# Fitting a nanobody to a mussel xylosyltransferase-like protein

This site on the xylosyltransferase oxt-like protein of Mytilus mixes nonpolar side chains, exposed backbone and charged groups across strand and helix. A binder must cover the greasy parts without stranding polar groups away from water.

Target sequence: MNPDVSPTAAVSCLIKTCQNGNCVNDSCQCTPNYAGDYCQKAYSLSGCYWNDLPVELIIPLITPQICVDACIKGSYEYAGLRIGYRCKCGTNISDPFQAAMSACDVDCNGDSAYKCGGAQAMSIYHIV

Starting nanobody (VHH): EVQLVESGGGLVQAGGSLRLSCVASGITIRNNSMAWYRQPPGNERDWVATIWLGFIAYADSVKGRFTVSRDNAKNTLYLQMNSLEPEDTATYYCWDDRSDIWGQGTLVTVSS

The two are predicted to dock like this:
């Protein structure tokens, strides 16, 4: 009768080694531009795009790192942010249609230091 | 028909703990993006936490105190609330993104 709980149980900081971050409360707190359970994945802004991505999540207090974390968990290589709170994930940018960076002018609801796309364009990050 | 039913709310003193449950029927929640929201008295509904697969995110105001989890065998979403503060007083709702269905809510009152 073992209940099927959250997919990943926290690993104690006593044995957990974060690659690009610090372990706090059994969870890695990643430095900027790193994400994943051990901060093992780098990500960088690919640009602002008119393209769409197939998987959507609504995360009201989104940041780029939060959206990237979600997309890593879904095994996607691209994370896109739109309208300040929408997170989208995809495996590629099919037929890229790049927009001017001014089209991605909406602040992230979770951190106004970052842009989270625009009304119609998407800030797309590549996860390495 | 999809239905979400929250339970576990009640009156608790500041510093106390409660565990909320959200039992889903008519859907299987395993792969759904699901969330907890709360509505303080006289205020708008605020986001608390989201869970999708192995991904979990929390609002800053609850981070470190609240833990969301899911029991797929029981088709149930949980919210463990620790170190409760009077500002946590609200009706708590679970939400399923795929169906856009809300539960009826469960009231949590935190007294000082």
């Amino acid at each position: 009768m073992n209940p099927d709980v959250s997919p990943t149980a926290a690993v104690s900081c006593l044995i957990k080694t974060c690659q690009n971050g610090n372990c706090v409360n059994d969870s890695c707190q990643c430095t900027p531009n790193y994400a994943g359970d051990y901060c093992q994945k780098a990500y960088s802004l690919s640009g602002c795009y008119w393209n769409d991505l197939p998987v959507e999540l609504i995360i009201p207090l989104i940041t780029p790192q939060i959206c990237v974390d979600a997309c890593i968990k879904g095994s996607y290589e691209y994370a896109g942010l739109r309208i300040g709170y929408r997170c989208k994930c995809g495996t590629n940018i099919s037929d890229p249609f790049q927009a001017a960076m001014s089209a991605c002018d909406v602040d992230c609801n979770g951190d106004s230091a970052y842009k989270c796309g625009g009304a119609q364009a998407m800030s797309i990050y590549h996860i390495v | 028909e999809v239905q979400l039913v929250e339970s576990g709310g009640g009156l608790v003193q500041a510093g106390g703990s409660l565990r909320l449950s959200c039992v889903a029927s008519g859907i299987t929640i395993r792969n759904n993006s699901m969330a907890w929201y709360r509505q303080p008295p006289g205020n708008e509904r605020d986001w608390v936490a989201t869970i999708w697969l192995g991904f979990i995110a929390y609002a800053d105001s609850v981070k470190g105190r609240f833990t969301v989890s899911r029991d797929n065998a029981k088709n149930t979403l949980y919210l463990q609330m620790n170190s409760l503060e009077p500002e946590d007083t609200a009706t708590y709702y679970c939400w399923d993104d795929r169906s856009d269905i809300w539960g009826q809510g469960t009231l949590v009152t935190v007294s000082s």

All structures and outcomes here are unverified predictions from a model, not measurements. Numbering runs sequentially along each chain, without an antibody scheme.

Initially, the binder's W47 rests on target I59, P60 and L61, while W52 and F55 of its CDR2 loop span strand and helix. Each step changes the binder and is compared with the parent sequence, the best design so far.

## CDR2, CDR3 and the target strand

Problem: Step 1 changes I to T at position 56 and D to A at position 97. I56 has no steady contact, while D97 grazes target E56, L57 and I58. What follows?

Solution: Predicted affinity falls sharply. The model cannot place the binder confidently, and the sparse original contacts do not explain why.

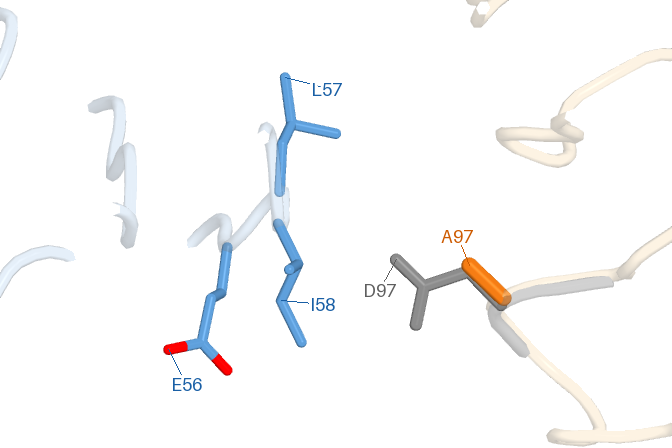
D to A at position 97, overlaid on the parent pose near target E56, L57 and I58, with the old side chain gray, the new orange and the target blue. Throughout, dashed lines are the polar contacts of just the one model drawn; the text counts only contacts that most of the models share.

Problem: Step 2 changes F to E at position 55 and D to M at position 97. F55 lies against target I59, I66, D69, A70 and K73; D97 brushes the strand. How does this fare?

Solution: It is a large predicted loss, with no reliable pose. An acid probably suits the nonpolar patch beside target D69 poorly, though M97 may contribute.

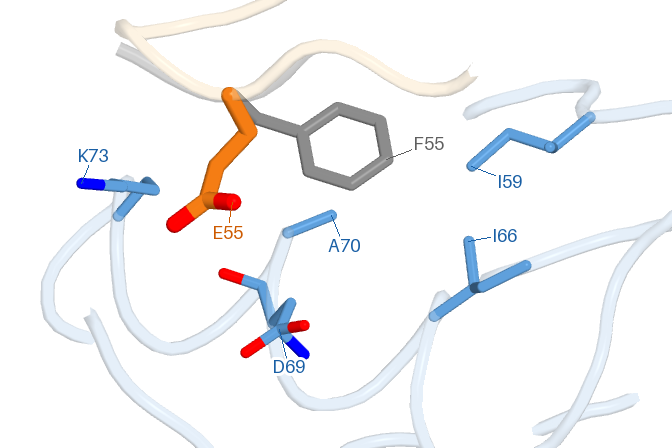
F to E at position 55, overlaid on the parent pose near target I59, I66 and D69.

Problem: Step 3 changes G to E at position 54, which skims target K73, and S to N at position 99, which has no steady contact. What happens?

Solution: The pair is expected to enhance affinity and is carried forward. E54 leans on target K73, binder D97 settles against target I58, and N99 makes no lasting contact. Opposite charges may help, but neither change is isolated.

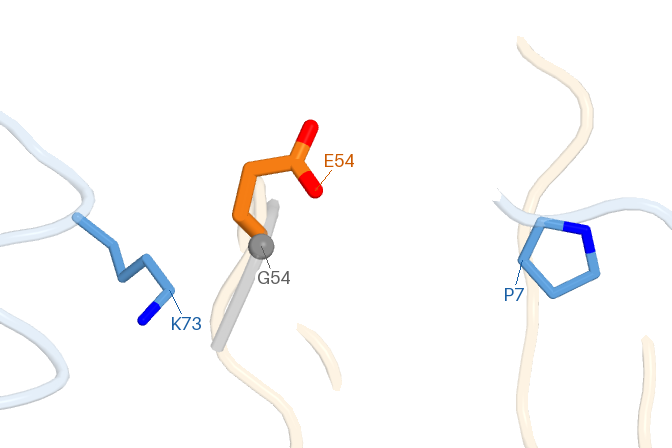
G to E at position 54, with target P7 and K73.

Problem: Step 4 changes E to G at position 54, which rests on target K73, and D to Q at position 97, which touches target I58 and hydrogen-bonds to its backbone. What results?

Solution: Predicted affinity rises, giving a new parent sequence with Q97 and N99. G54 only skims K73, but Q97 hydrogen-bonds to the backbone of target E56 and I58 and lies against L57 and I58. A longer, neutral amide plausibly suits this acidic strand, although Q97 is not tested alone.

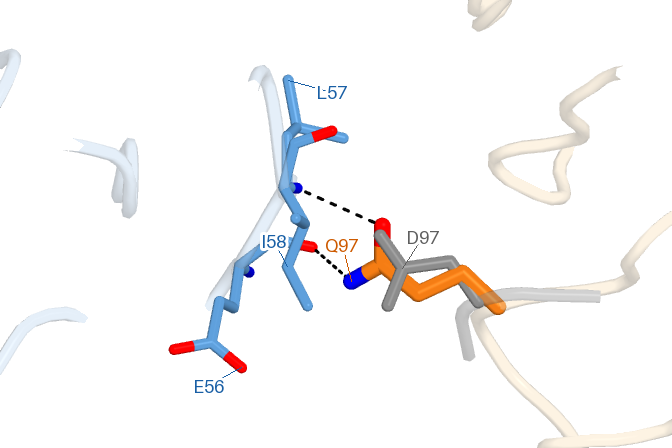
D to Q at position 97, with target E56, L57 and I58.

## The surface between strand and helix

Problem: Step 5 changes R to A at position 30, which grazes target P3 and D4, and W to V at position 52, which covers target V55, L57, A70, G74, Y76 and C89. What is the effect?

Solution: The variant is far inferior by the score and has no dependable pose. Valine probably cannot cover what the broad indole ring does, though losing R30 may also matter.

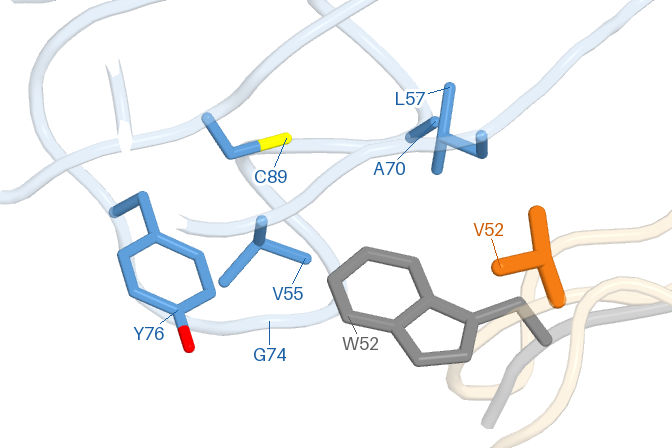
W to V at position 52, with target V55, L57, A70 and Y76.

Problem: Step 6 changes G to K at position 54, beside target K73, and F to L at position 55, on the patch around target I59 and I66. Which way does the prediction move?

Solution: Predicted affinity falls steeply, and placement becomes uncertain. Repulsion between lysines, loss of the flat ring, or both could be responsible.

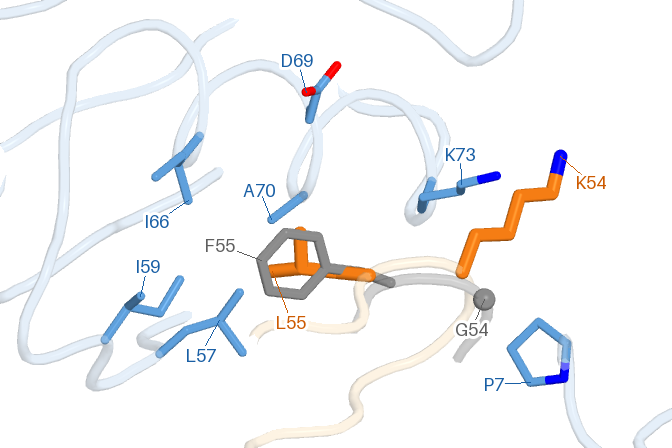
G to K at position 54 and F to L at position 55, overlaid on the parent pose near target I59, I66 and K73.

Problem: Step 7 changes L to I at position 53, which brushes target K73 and G74, and W to S at position 95, which rests on target I58. How do they compare with the parent sequence?

Solution: They bring a large predicted loss. I53 now presses on K73, but S95 loses hold of I58, and uncovering that nonpolar side chain may be the greater cost.

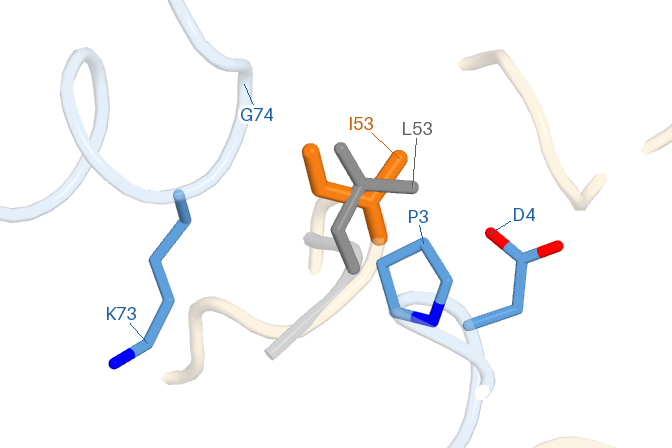
L to I at position 53, with target K73 and G74.

Problem: Step 8 changes R to N at position 30, near target P3 and D4, and F to Q at position 55, against target I59 and the helix. What follows?

Solution: This is expected to reduce affinity greatly, and no convincing pose emerges. An amide likely replaces the ring's nonpolar surface poorly, but the changes cannot be separated.

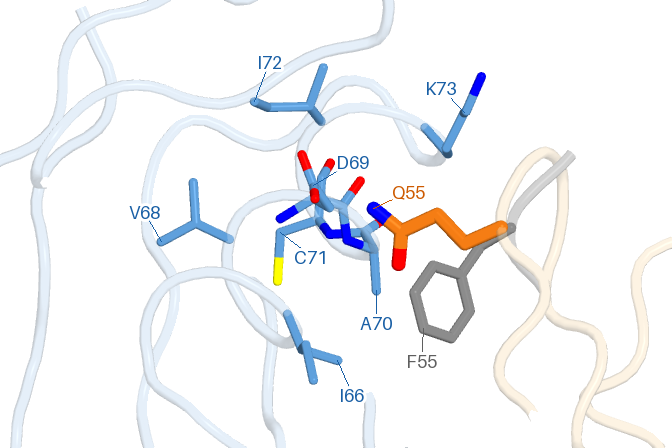
F to Q at position 55, overlaid on the parent pose near target I66, D69, A70 and K73.

Problem: Step 9 changes S to G at position 33 and T to P at position 50. The old residues lightly touch target L57 and I58, respectively. What happens?

Solution: Predicted affinity falls heavily, with no trustworthy placement. Flexible glycine and proline, which lacks a backbone NH, may disturb the binder's own structure.

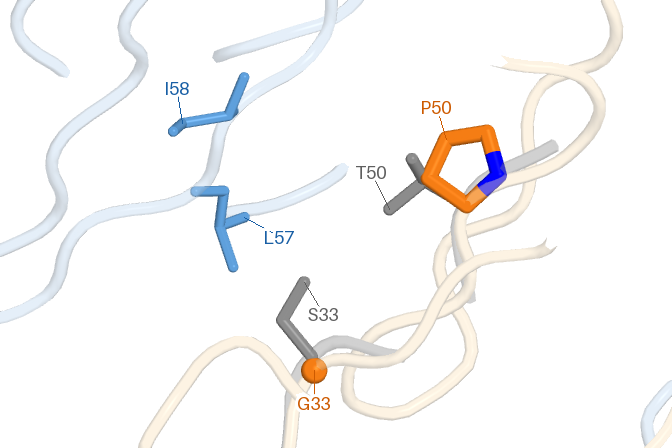
S to G at position 33 and T to P at position 50, overlaid on the parent pose near target L57 and I58.

Problem: Step 10 changes only F to W at position 55, which touches target I59, I66, D69, A70 and K73. What does a larger ring do?

Solution: It is inferior by the score. W55 keeps those partners and adds target L57, while binder I51 reaches target V5. The extra contacts do not explain the loss; the ring may fit less comfortably.

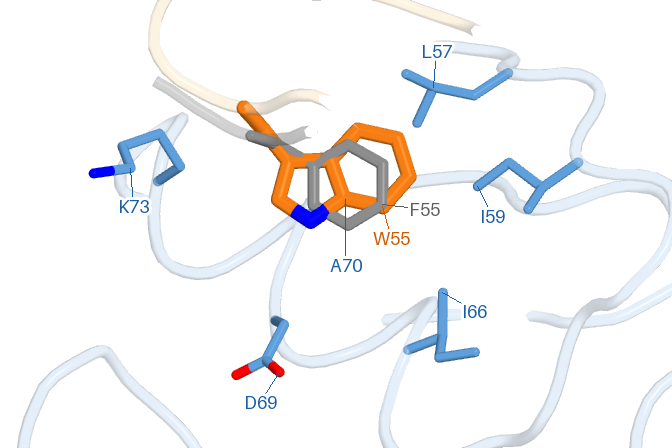
F to W at position 55, with target L57, I59, I66 and A70.

Problem: Step 11 changes L to Q at position 53, which skims target K73 and G74, and Q to D at position 97, which bonds to the backbone of target E56 and I58. What results?

Solution: The predicted loss is large. Q53 has no steady partner. D97 keeps the I58 bond but loses the E56 bond and sits near that residue's negative charge, so repulsion probably contributes.

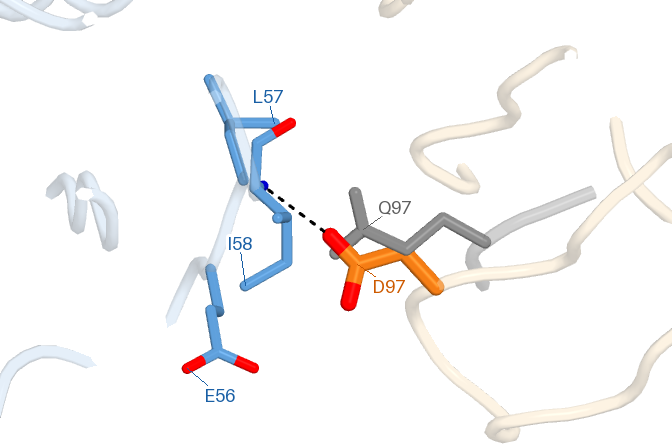
Q to D at position 97, with target E56, L57 and I58.

Problem: Step 12 changes only F to K at position 55, whose partners include target I59, I66, D69 and K73. How does a positive charge fare?

Solution: Predicted affinity falls sharply, and the pose is unresolved. Although lysine could pair with D69, this patch apparently favors a nonpolar ring.

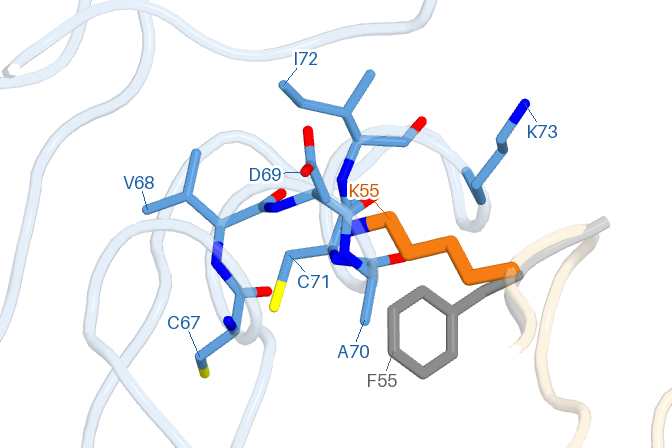
F to K at position 55, overlaid on the parent pose near target D69, A70 and K73.

Problem: Step 13 changes L to D at position 53, beside target K73 and G74, and F to Q at position 55, against target I59 and the helix. What is the effect?

Solution: The pair is far inferior by the score and cannot be placed reliably. Any attraction between D53 and target K73 seems insufficient to offset removing two nonpolar side chains.

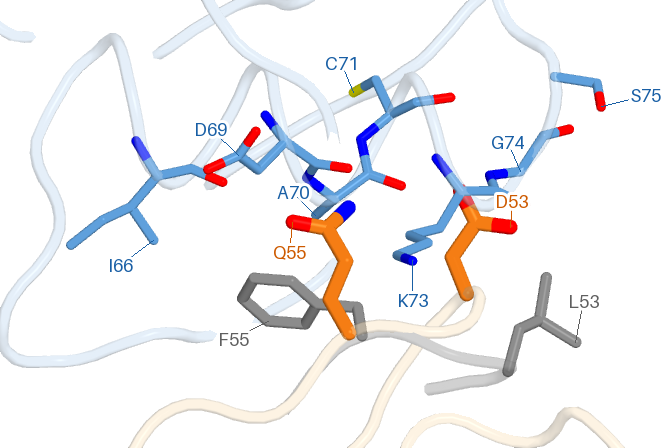
L to D at position 53 and F to Q at position 55, overlaid on the parent pose near target A70, K73 and G74.

## Around the target's L57, I58 and I59

Problem: Step 14 changes S to W at position 33, in CDR1, where serine just reaches target L57. What does added bulk do?

Solution: It is expected to reduce affinity severely. No confident pose remains, perhaps because tryptophan overfills the space.

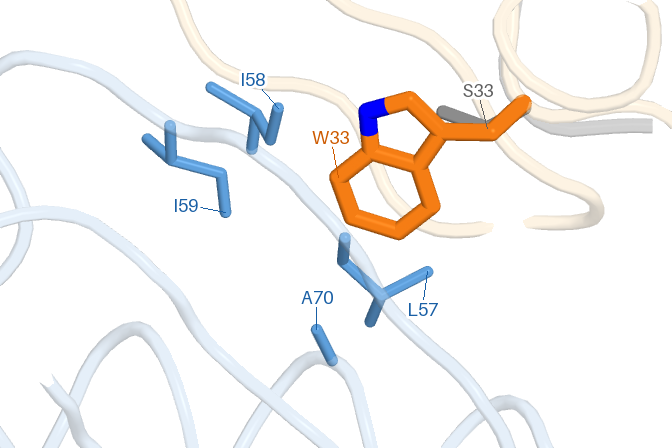
S to W at position 33, overlaid on the parent pose near target L57, I58 and I59.

Problem: Step 15 changes R to G at position 30, which grazes target P3 and D4, and W to F at position 95, which lies on target I58. What follows?

Solution: A large predicted loss follows. Neither new residue holds a steady contact. As in step 7, a smaller residue 95 loses I58, but both steps include another change.

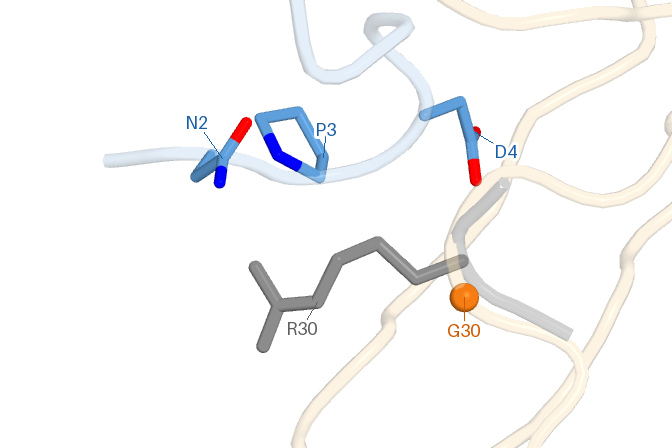
R to G at position 30, with target N2, P3 and D4.

Problem: Step 16 changes S to V at position 33, which lightly touches target L57. What happens?

Solution: Predicted affinity rises, and V33 joins the parent sequence. It nestles against L57, probably adding nonpolar contact without tryptophan's crowding.

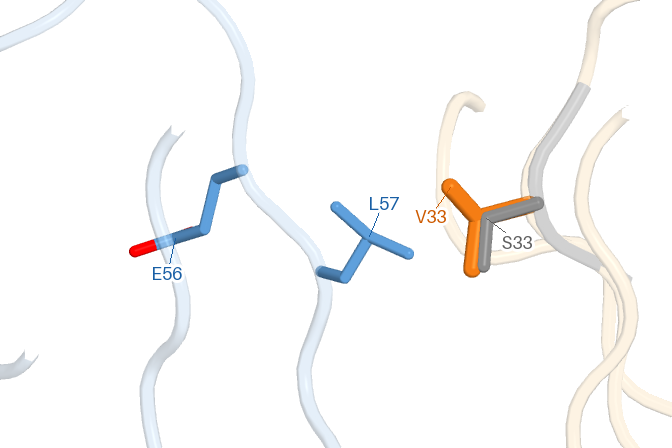
S to V at position 33, with target E56 and L57.

Problem: Step 17 changes A to V at position 57, where the binder's alanine grazes target I66. What results?

Solution: This is a predicted gain and is kept. Binder V57 meets both I59 and I66 of the target, likely filling a nonpolar gap between strand and helix.

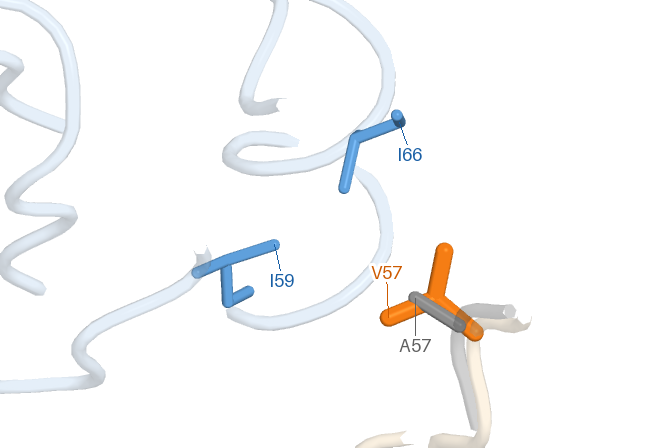
A to V at position 57, with target I59 and I66.

Problem: Step 18 changes V to D at position 33, which rests on target L57. How does it compare?

Solution: Predicted affinity falls steeply, so V33 stays. D33 still touches L57, but binder F55 loses target L57 and binder W95 loses target I58. A charge against leucine probably unsettles the surrounding packing.

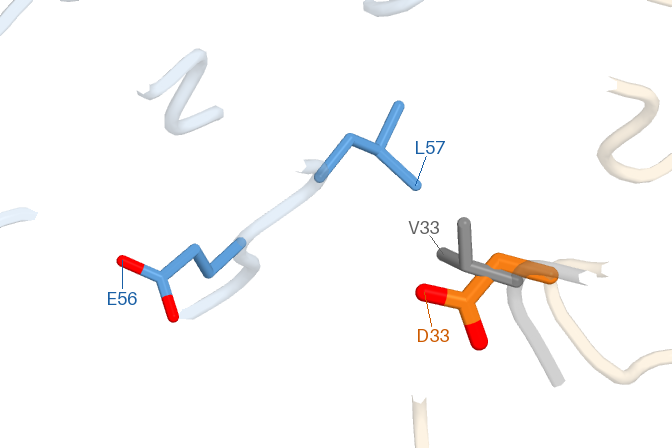
V to D at position 33, with target E56 and L57.

## The whole interface

The best design, from step 17, carries V33, V57, Q97 and N99. It is far superior to the start by the score, and its modelled interface is confident.

Final sequence: EVQLVESGGGLVQAGGSLRLSCVASGITIRNNVMAWYRQPPGNERDWVATIWLGFIVYADSVKGRFTVSRDNAKNTLYLQMNSLEPEDTATYYCWDQRNDIWGQGTLVTVSS

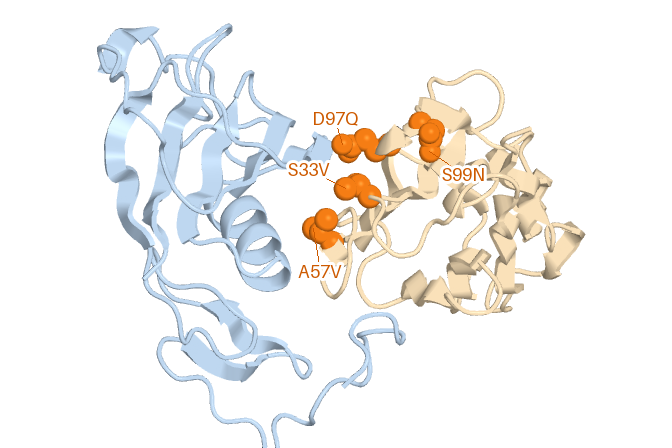
The final complex, with the target pale blue, the binder pale orange and side chains that differ from the start as orange spheres.

The predictions favor nonpolar cover over the target's strand and helix. Binder F55 outperforms both tryptophan and lysine in direct comparisons. W52 spans target V55, L57, A70, G74 and Y76, and W95 covers I58; both look worth keeping, though neither is changed alone. W47, never varied, covers target I59 to L61. Compact valines suit binder position 33, against target L57, and position 57, against target I59 and I66.

Polar contacts complete the model: neutral Q97 bonds to the target's strand backbone, while binder R30 forms a salt bridge with target D4 and binder N72 bonds to its backbone. N99 has no demonstrated role.

The predictions argue against shrinking the aromatic residues, putting bulk or an acid at position 33, making position 55 polar or charged, and placing a negative charge beside target E56.